Engineer: The target is a DUF4031 domain-containing protein from Pseudomonadota: MAVYVDAAIWKWVGHRWCHLLADDTDELHRFAAQLGIKRSSYQGPPKTSAPHYDITGFERDRAVRLGAIECSREEIVAIFRRVRVPKGKIR

The starting binder is an antibody Fv: VH: EVQLVESGGGLVQPGGSLRLSCAASGFTFSRFTMNWVRQAPGKGLEWVSWISVSGSSIYYADSVKGRFTISRDNAKNSLSLQMNSLRDEDTAVYYCARFVFKGGYVGADVWGQGTTVTVSS VL: DIQMTQSPSSVSASVGDRVTITCRASQGISNFLAWYQQKPGKAPKFLIYAASNLASGVPSRFSGSGSGTDFTLTISSLQPEDFATYYCLQFYSSVSTFGGGTKVEIK

The two are predicted to dock like this:
């Protein structure tokens, strides 16, 4: 099971942001909890089709220290597609 | 058996350079972040640097930034520290350490026995 | 950088004594704190992770507590093999820092 992050390039509310993804949704939640990321930062079914967390650049640095795989834009898009739950289907 | 073995220490003049190596065995090296930690004679532990699993993220203590370069070769299971512009205060035993992720609880769980760097003024 | 203030710097104690060591962080670090034990001439030994959890093989006389800025390592009944120097480490920020250490010496 692997956990992934992309570059923290989104500017919002005084921070740079990126995505945290995992091969397995239960692993995603466990990893995020260990980073101290609130469940309220979770984006996934029913809100979005691909389970992920939006995390700050500070939280990204901790994720990387914990062994998260740093992905290029192309790589993270491929992971998003791989973990996506199709529209209108069970989340 | 999980092992880390440092090498490359020695005596060097101020302003000189040394390259330290750390050979890893008994675990999947490419899945762990790696650290250098040093200890000056009679002093406490000082974190020096760490490097991400791919090598794309690197952090240094302010005391060594711009002079030291950490690197890893995942194909050879090796960690390196290039030390340039050495100073008397860099005299220490240098340890490499594996950073563990175990259920999200984190620490440097495996350490080498250290290699000694002496910078004589 | 996050400063870790460890106290006391040394303590003299007898076998069977309760020993308490503290670390204070200059800012909140949640539970991103580890404790290490080091004997002369040896590499540090991983003792406590996430402020309060014992590493594998660590005797139950060791315990850790705290969250935020104030952390404590306790040895409930000191044994001869516990005479060593103890360090805390924060890994909350990408620039990690150790406390200054606490040497536990035989009285």

Where do they meet?

Analyst: Mainly along the target stretch from D61 to E70, which runs from a helix into a loop, and at a second helix bearing F31, Q34 and L35. Numbering is sequential along each chain. All structures, and the effect of every sequence change, come from prediction rather than measurement.

Engineer: What does heavy-chain W50->V do?

Analyst: The modelled interaction gets much weaker. The CDR-H2 tryptophan lies against target V64 and R65, whereas the valine mutant cannot be placed reliably. Valine is probably too small to supply that broad surface.

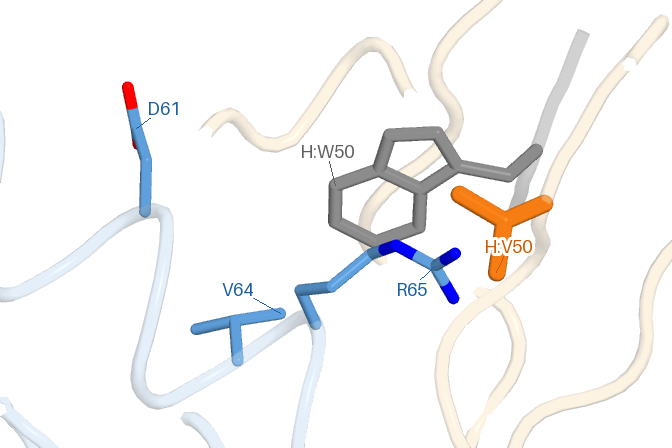
Heavy-chain W50->V, with the old side chain gray, the new one orange, and target D61, V64 and R65 blue. In every panel, a dashed line is a polar contact in that particular model; the text counts only contacts that most of the models share.

Engineer: And heavy-chain F101->I, in CDR-H3?

Analyst: Predicted strength hardly moves, so phenylalanine stays. Its ring touches target F31, Q34 and L66, while isoleucine reaches only L66, which suggests that the ring's other contacts add little.

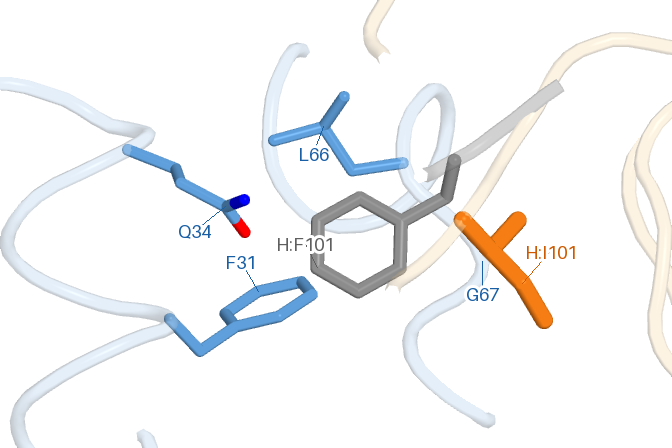
Heavy-chain F101->I beside target F31, Q34, L66 and G67.

Engineer: What about heavy-chain S57->R?

Analyst: It greatly weakens the modelled interaction. This CDR-H2 serine hydrogen-bonds to target E70. Arginine might seem a good partner for glutamate, but no dependable pose emerges; its bulk may be the problem.

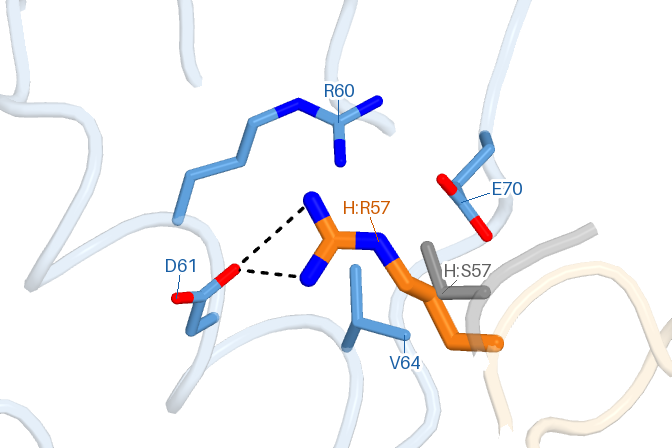
Heavy-chain S57->R near target R60, D61, V64 and E70.

Engineer: And one position earlier, heavy-chain S56->R?

Analyst: The modelled interaction gets stronger, and this mutant becomes the working design. Serine makes a hydrogen bond to target E70. Arginine lies along E70, bonds to its backbone and forms a salt bridge with target E75. Its reach and positive charge appear to suit this acidic patch.

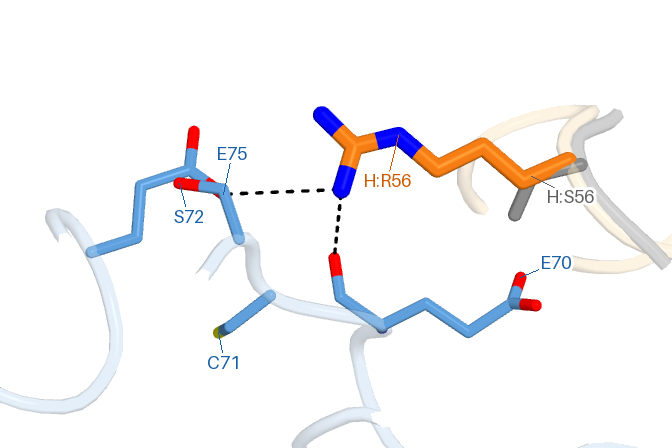
Heavy-chain S56->R with target E70, C71, S72 and E75.

Engineer: How does heavy-chain W50->Y fare on that background?

Analyst: The predicted interaction is weaker, so tryptophan remains. Tyrosine still meets target R65 but loses V64. Together with the valine result, this suggests that the position needs a ring system wide enough to cover both.

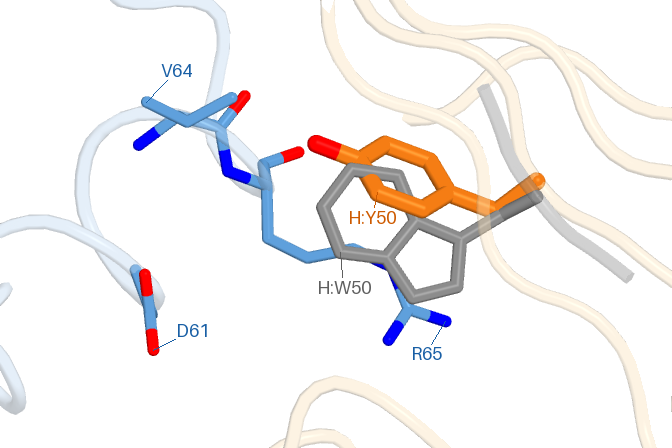
Heavy-chain W50->Y facing target D61, V64 and R65.

Engineer: What happens with heavy-chain F101->M?

Analyst: Modelled strength is about the same, and the substitution is not kept. Methionine touches target F31, Q34 and L66 just as phenylalanine does, so a flexible hydrophobic chain seems able to stand in for the ring.

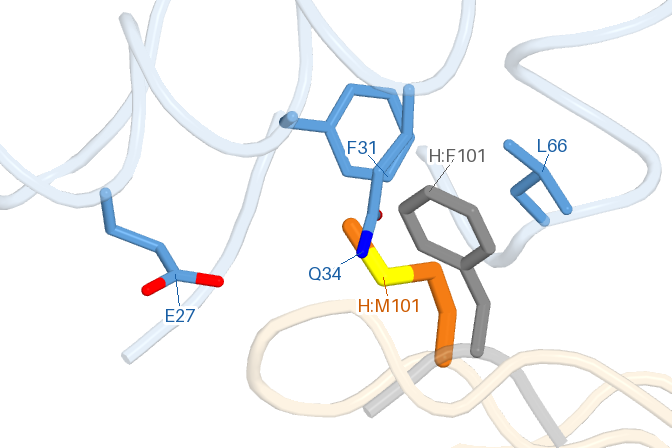
Heavy-chain F101->M among target E27, F31, Q34 and L66.

Engineer: And heavy-chain T33->E, in CDR-H1?

Analyst: That leaves the modelled interaction far weaker. Threonine rests against target R65 and hydrogen-bonds to its backbone. Glutamate could in principle pair with the arginine, but it is longer and cannot donate a bond to a backbone carbonyl. This explanation is tentative, because the mutant's placement is uncertain.

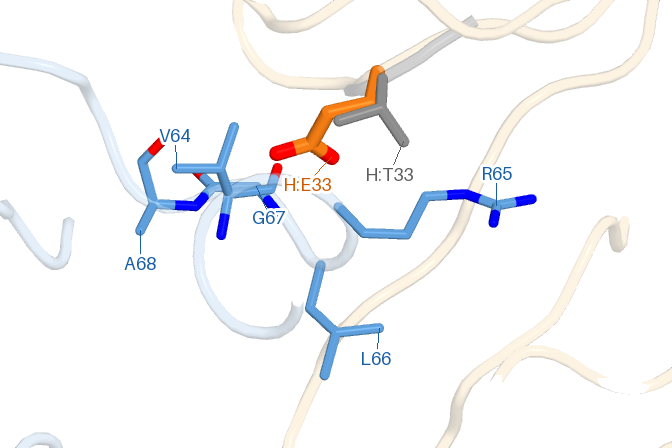
Heavy-chain T33->E laid onto the earlier design's pose, with target V64 through A68.

Engineer: What does heavy-chain S57->T give?

Analyst: No real change in predicted strength, so serine stays. Threonine keeps the hydrogen bond to target E70 and adds contact with V64, while heavy-chain Y59 settles against target D61. However, heavy-chain V53 loses target G67 and I69, and heavy-chain R56 loses its salt bridge to target E75. The gains and losses may cancel.

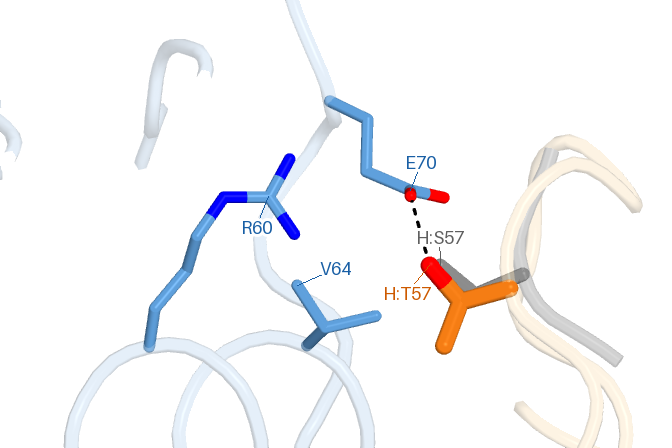
Heavy-chain S57->T beside target R60, V64 and E70.

Engineer: And the same exchange nearby, heavy-chain S54->T?

Analyst: Here the modelled interaction strengthens, and the substitution joins the working design. Both residues hydrogen-bond to target E70, but threonine also touches target I69. Its extra methyl group plausibly adds hydrophobic contact while the hydroxyl goes on doing its job.

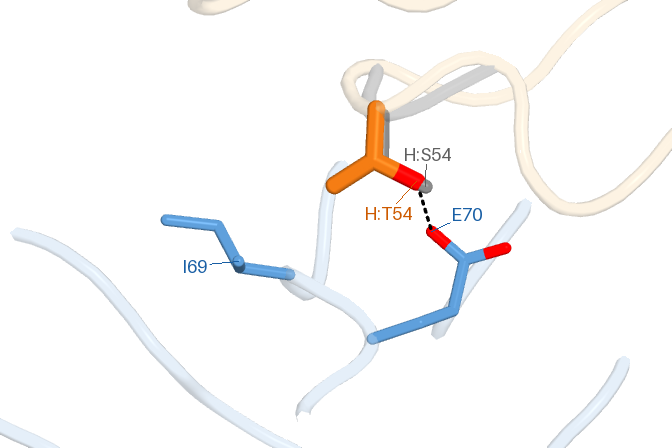
Heavy-chain S54->T with target I69 and E70.

Engineer: What about heavy-chain Y59->F?

Analyst: The modelled interaction holds level, and tyrosine is retained. Removing the hydroxyl from this CDR-H2 residue costs a hydrogen bond to target D61, but the phenylalanine ring and light-chain S94 both come to rest against that aspartate. The bond looks replaceable.

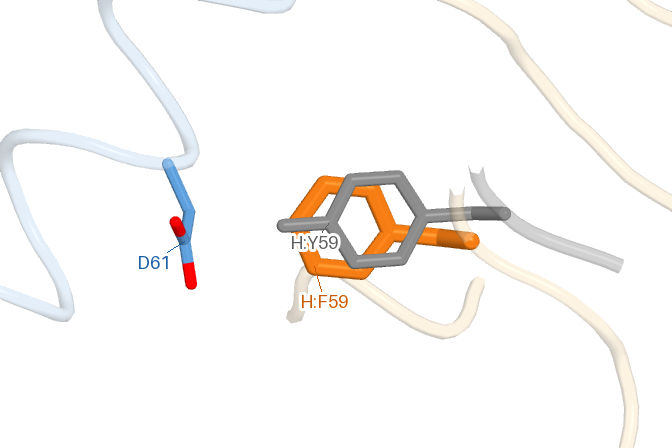
Heavy-chain Y59->F next to target D61.

Engineer: How does light-chain S96->D compare?

Analyst: It makes the predicted interaction stronger and is carried forward. In CDR-L3, serine's hydrogen bond to target R65 becomes a salt bridge, and heavy-chain T33 gains a hydrogen bond to the same side chain. Aspartate probably helps by offering a countercharge to an arginine flanked by the binder's aromatic rings.

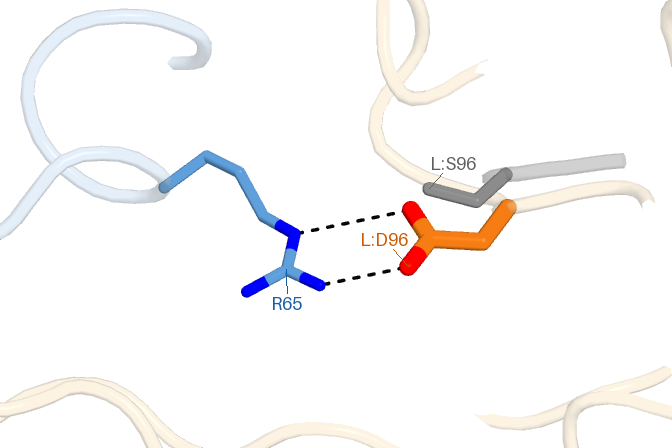
Light-chain S96->D facing target R65.

Engineer: And the pair heavy-chain R56->P/S57->R?

Analyst: The modelled interaction becomes much weaker, so neither is kept. Proline only grazes target E70, giving up the backbone bond and the E75 salt bridge. The new arginine trades serine's hydrogen bonds for a salt bridge with target E70 and contact with V64, but sits near the like charge of target R60. Heavy-chain S52 and T54 also lose their bonds to E70, and T54 leaves target I69. The loop's network seems to unravel, though the blame cannot be divided between the substitutions.

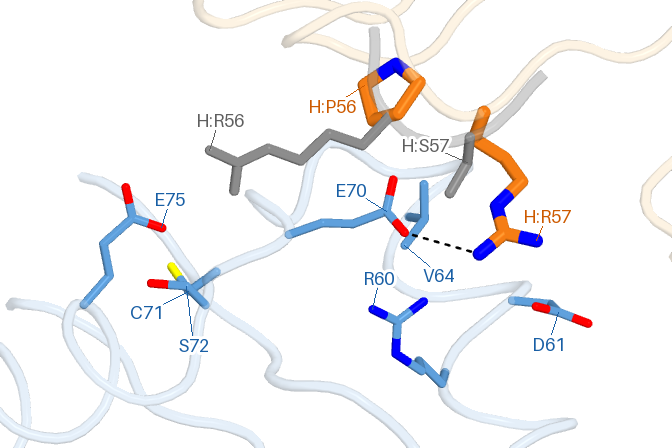
Heavy-chain R56->P/S57->R with target residues including R60, V64, E70 and E75.

Engineer: What comes of heavy-chain F101->W/light-chain F32->Y?

Analyst: A stronger modelled interaction, and both enter the working design. Tryptophan keeps the contacts with target F31, Q34 and L66, extends along the helix to E27 and R30, and hydrogen-bonds to Q34. In CDR-L1, tyrosine stays against target R62, loses L35 and bonds to the backbone of Q34. Each new ring brings a hydrogen-bond donor, which may suit this partly polar surface, but neither can be credited alone.

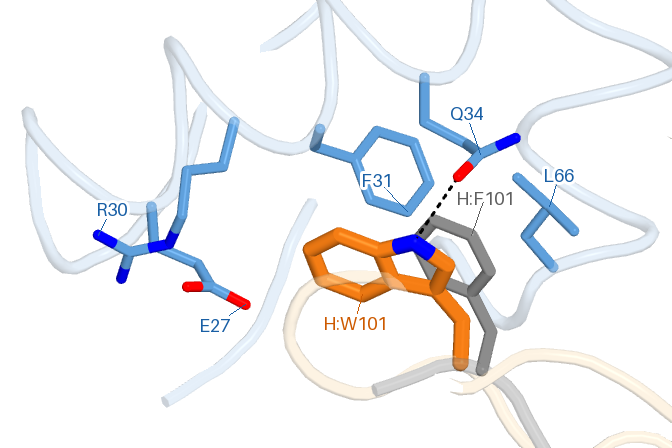
Heavy-chain F101->W alongside target E27, R30, F31, Q34 and L66.

Engineer: And heavy-chain S57->F?

Analyst: The predicted interaction weakens, so serine stays. Phenylalanine touches target R60, V64 and E70, and heavy-chain T54 gains contact with E70, but serine's side-chain and backbone hydrogen bonds to that glutamate disappear. Added surface apparently does not make up for them.

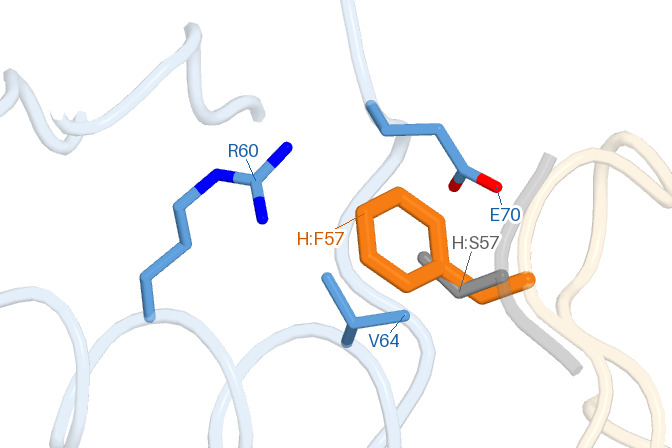
Heavy-chain S57->F near target R60, V64 and E70.

Engineer: What about heavy-chain T33->I/S57->T?

Analyst: This mutant's modelled interaction is far weaker, and it is dropped. Isoleucine lies against target V64 and R65 but makes neither of threonine's hydrogen bonds to R65. Heavy-chain N35 loses its bond to R65 too, and heavy-chain V53 parts from target G67 and I69. The new threonine keeps the bonds to target E70 and adds one to R60, while heavy-chain Y59 and W101 gain contacts with target D61 and G67, respectively. Since S57->T alone is neutral in an earlier design, the lost hydroxyl at heavy-chain position 33 is the likelier cause, although that substitution is not tested alone.

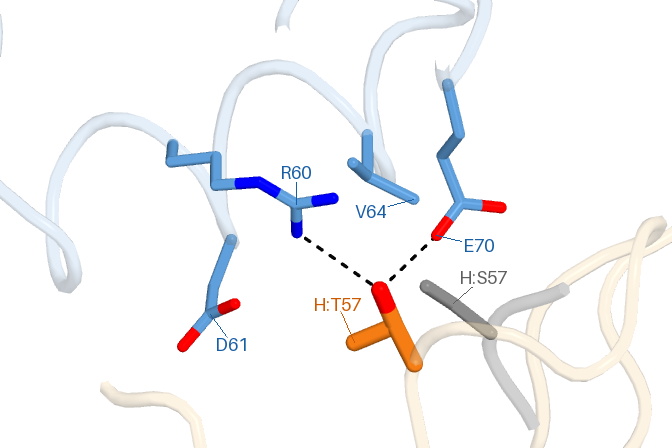
Heavy-chain S57->T with target R60, D61, V64 and E70.

Engineer: How does light-chain Y92->W do?

Analyst: Predicted strength is essentially unchanged, so tyrosine remains. Either ring at this CDR-L3 position leans on target R62, and the larger one finds no additional partner.

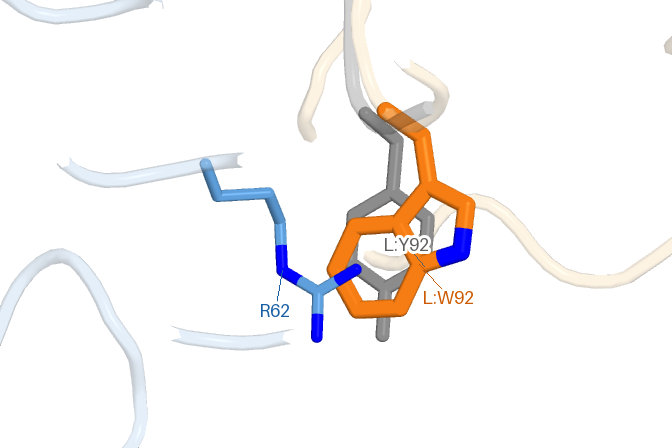
Light-chain Y92->W beside target R62.

Engineer: And heavy-chain V53->Q?

Analyst: The modelled interaction weakens sharply. In CDR-H2, valine fits against target G67 and I69. Glutamine still touches G67 and bonds to its backbone, but loses I69, and heavy-chain T33 no longer nestles against target R65. A compact hydrophobic residue seems to suit this loop better than a longer polar one.

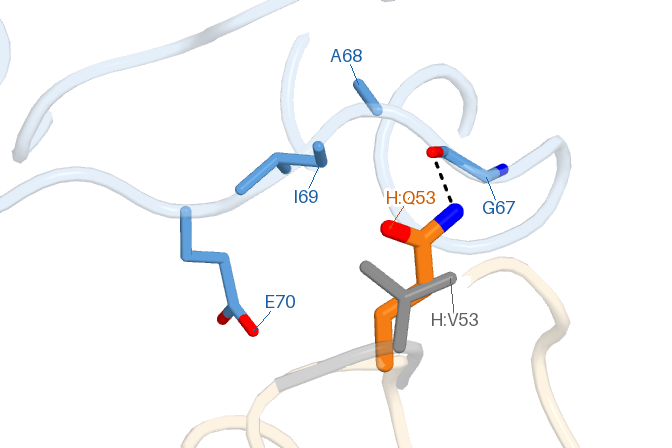
Heavy-chain V53->Q with target G67, A68, I69 and E70.

Engineer: Which design ranks highest overall?

Analyst: The one carrying heavy-chain S54->T/S56->R/F101->W and light-chain F32->Y/S96->D. Its interface is confidently predicted, and its modelled interaction is much stronger than the starting design's. Its sequence is: VH: EVQLVESGGGLVQPGGSLRLSCAASGFTFSRFTMNWVRQAPGKGLEWVSWISVTGRSIYYADSVKGRFTISRDNAKNSLSLQMNSLRDEDTAVYYCARFVWKGGYVGADVWGQGTTVTVSS VL: DIQMTQSPSSVSASVGDRVTITCRASQGISNYLAWYQQKPGKAPKFLIYAASNLASGVPSRFSGSGSGTDFTLTISSLQPEDFATYYCLQFYSSVDTFGGGTKVEIK

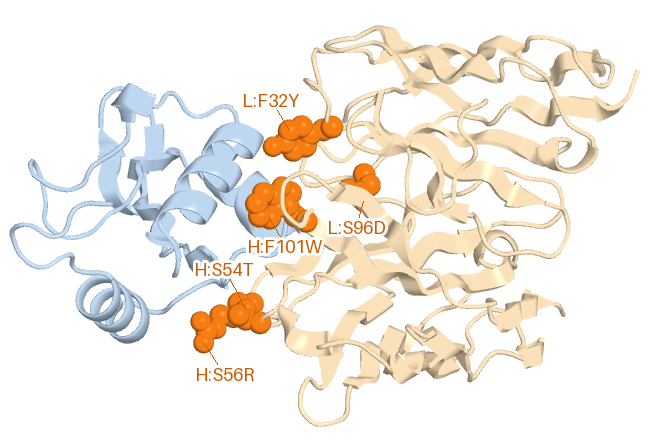
The whole final complex, with the target pale blue, the binder pale orange and side chains that differ from the start as orange spheres.

Engineer: So what does this target want from a binder?

Analyst: The predictions favor building around target R65 and E70. For R65, that means a broad ring at heavy-chain W50, with heavy-chain F99 also in contact, short hydrogen-bonding residues at heavy-chain T33 and N35, and a negative charge at light-chain D96. For E70, they favor small hydroxyl residues at heavy-chain S52, T54 and S57, with heavy-chain R56 reaching on toward target E75 and a compact, hydrophobic heavy-chain V53 against target I69. Around target Q34, heavy-chain W101 and light-chain Y32 are favored as a pair, while heavy-chain position 59 and light-chain position 92 each tolerate another aromatic ring.

The predictions argue against shrinking heavy-chain W50, putting bulk at heavy-chain position 57, removing the hydroxyl of heavy-chain T33, or replacing heavy-chain V53 with a long polar residue. An opposite charge nearby on the target is not enough reason to give up a short, well-placed hydrogen-bonding side chain.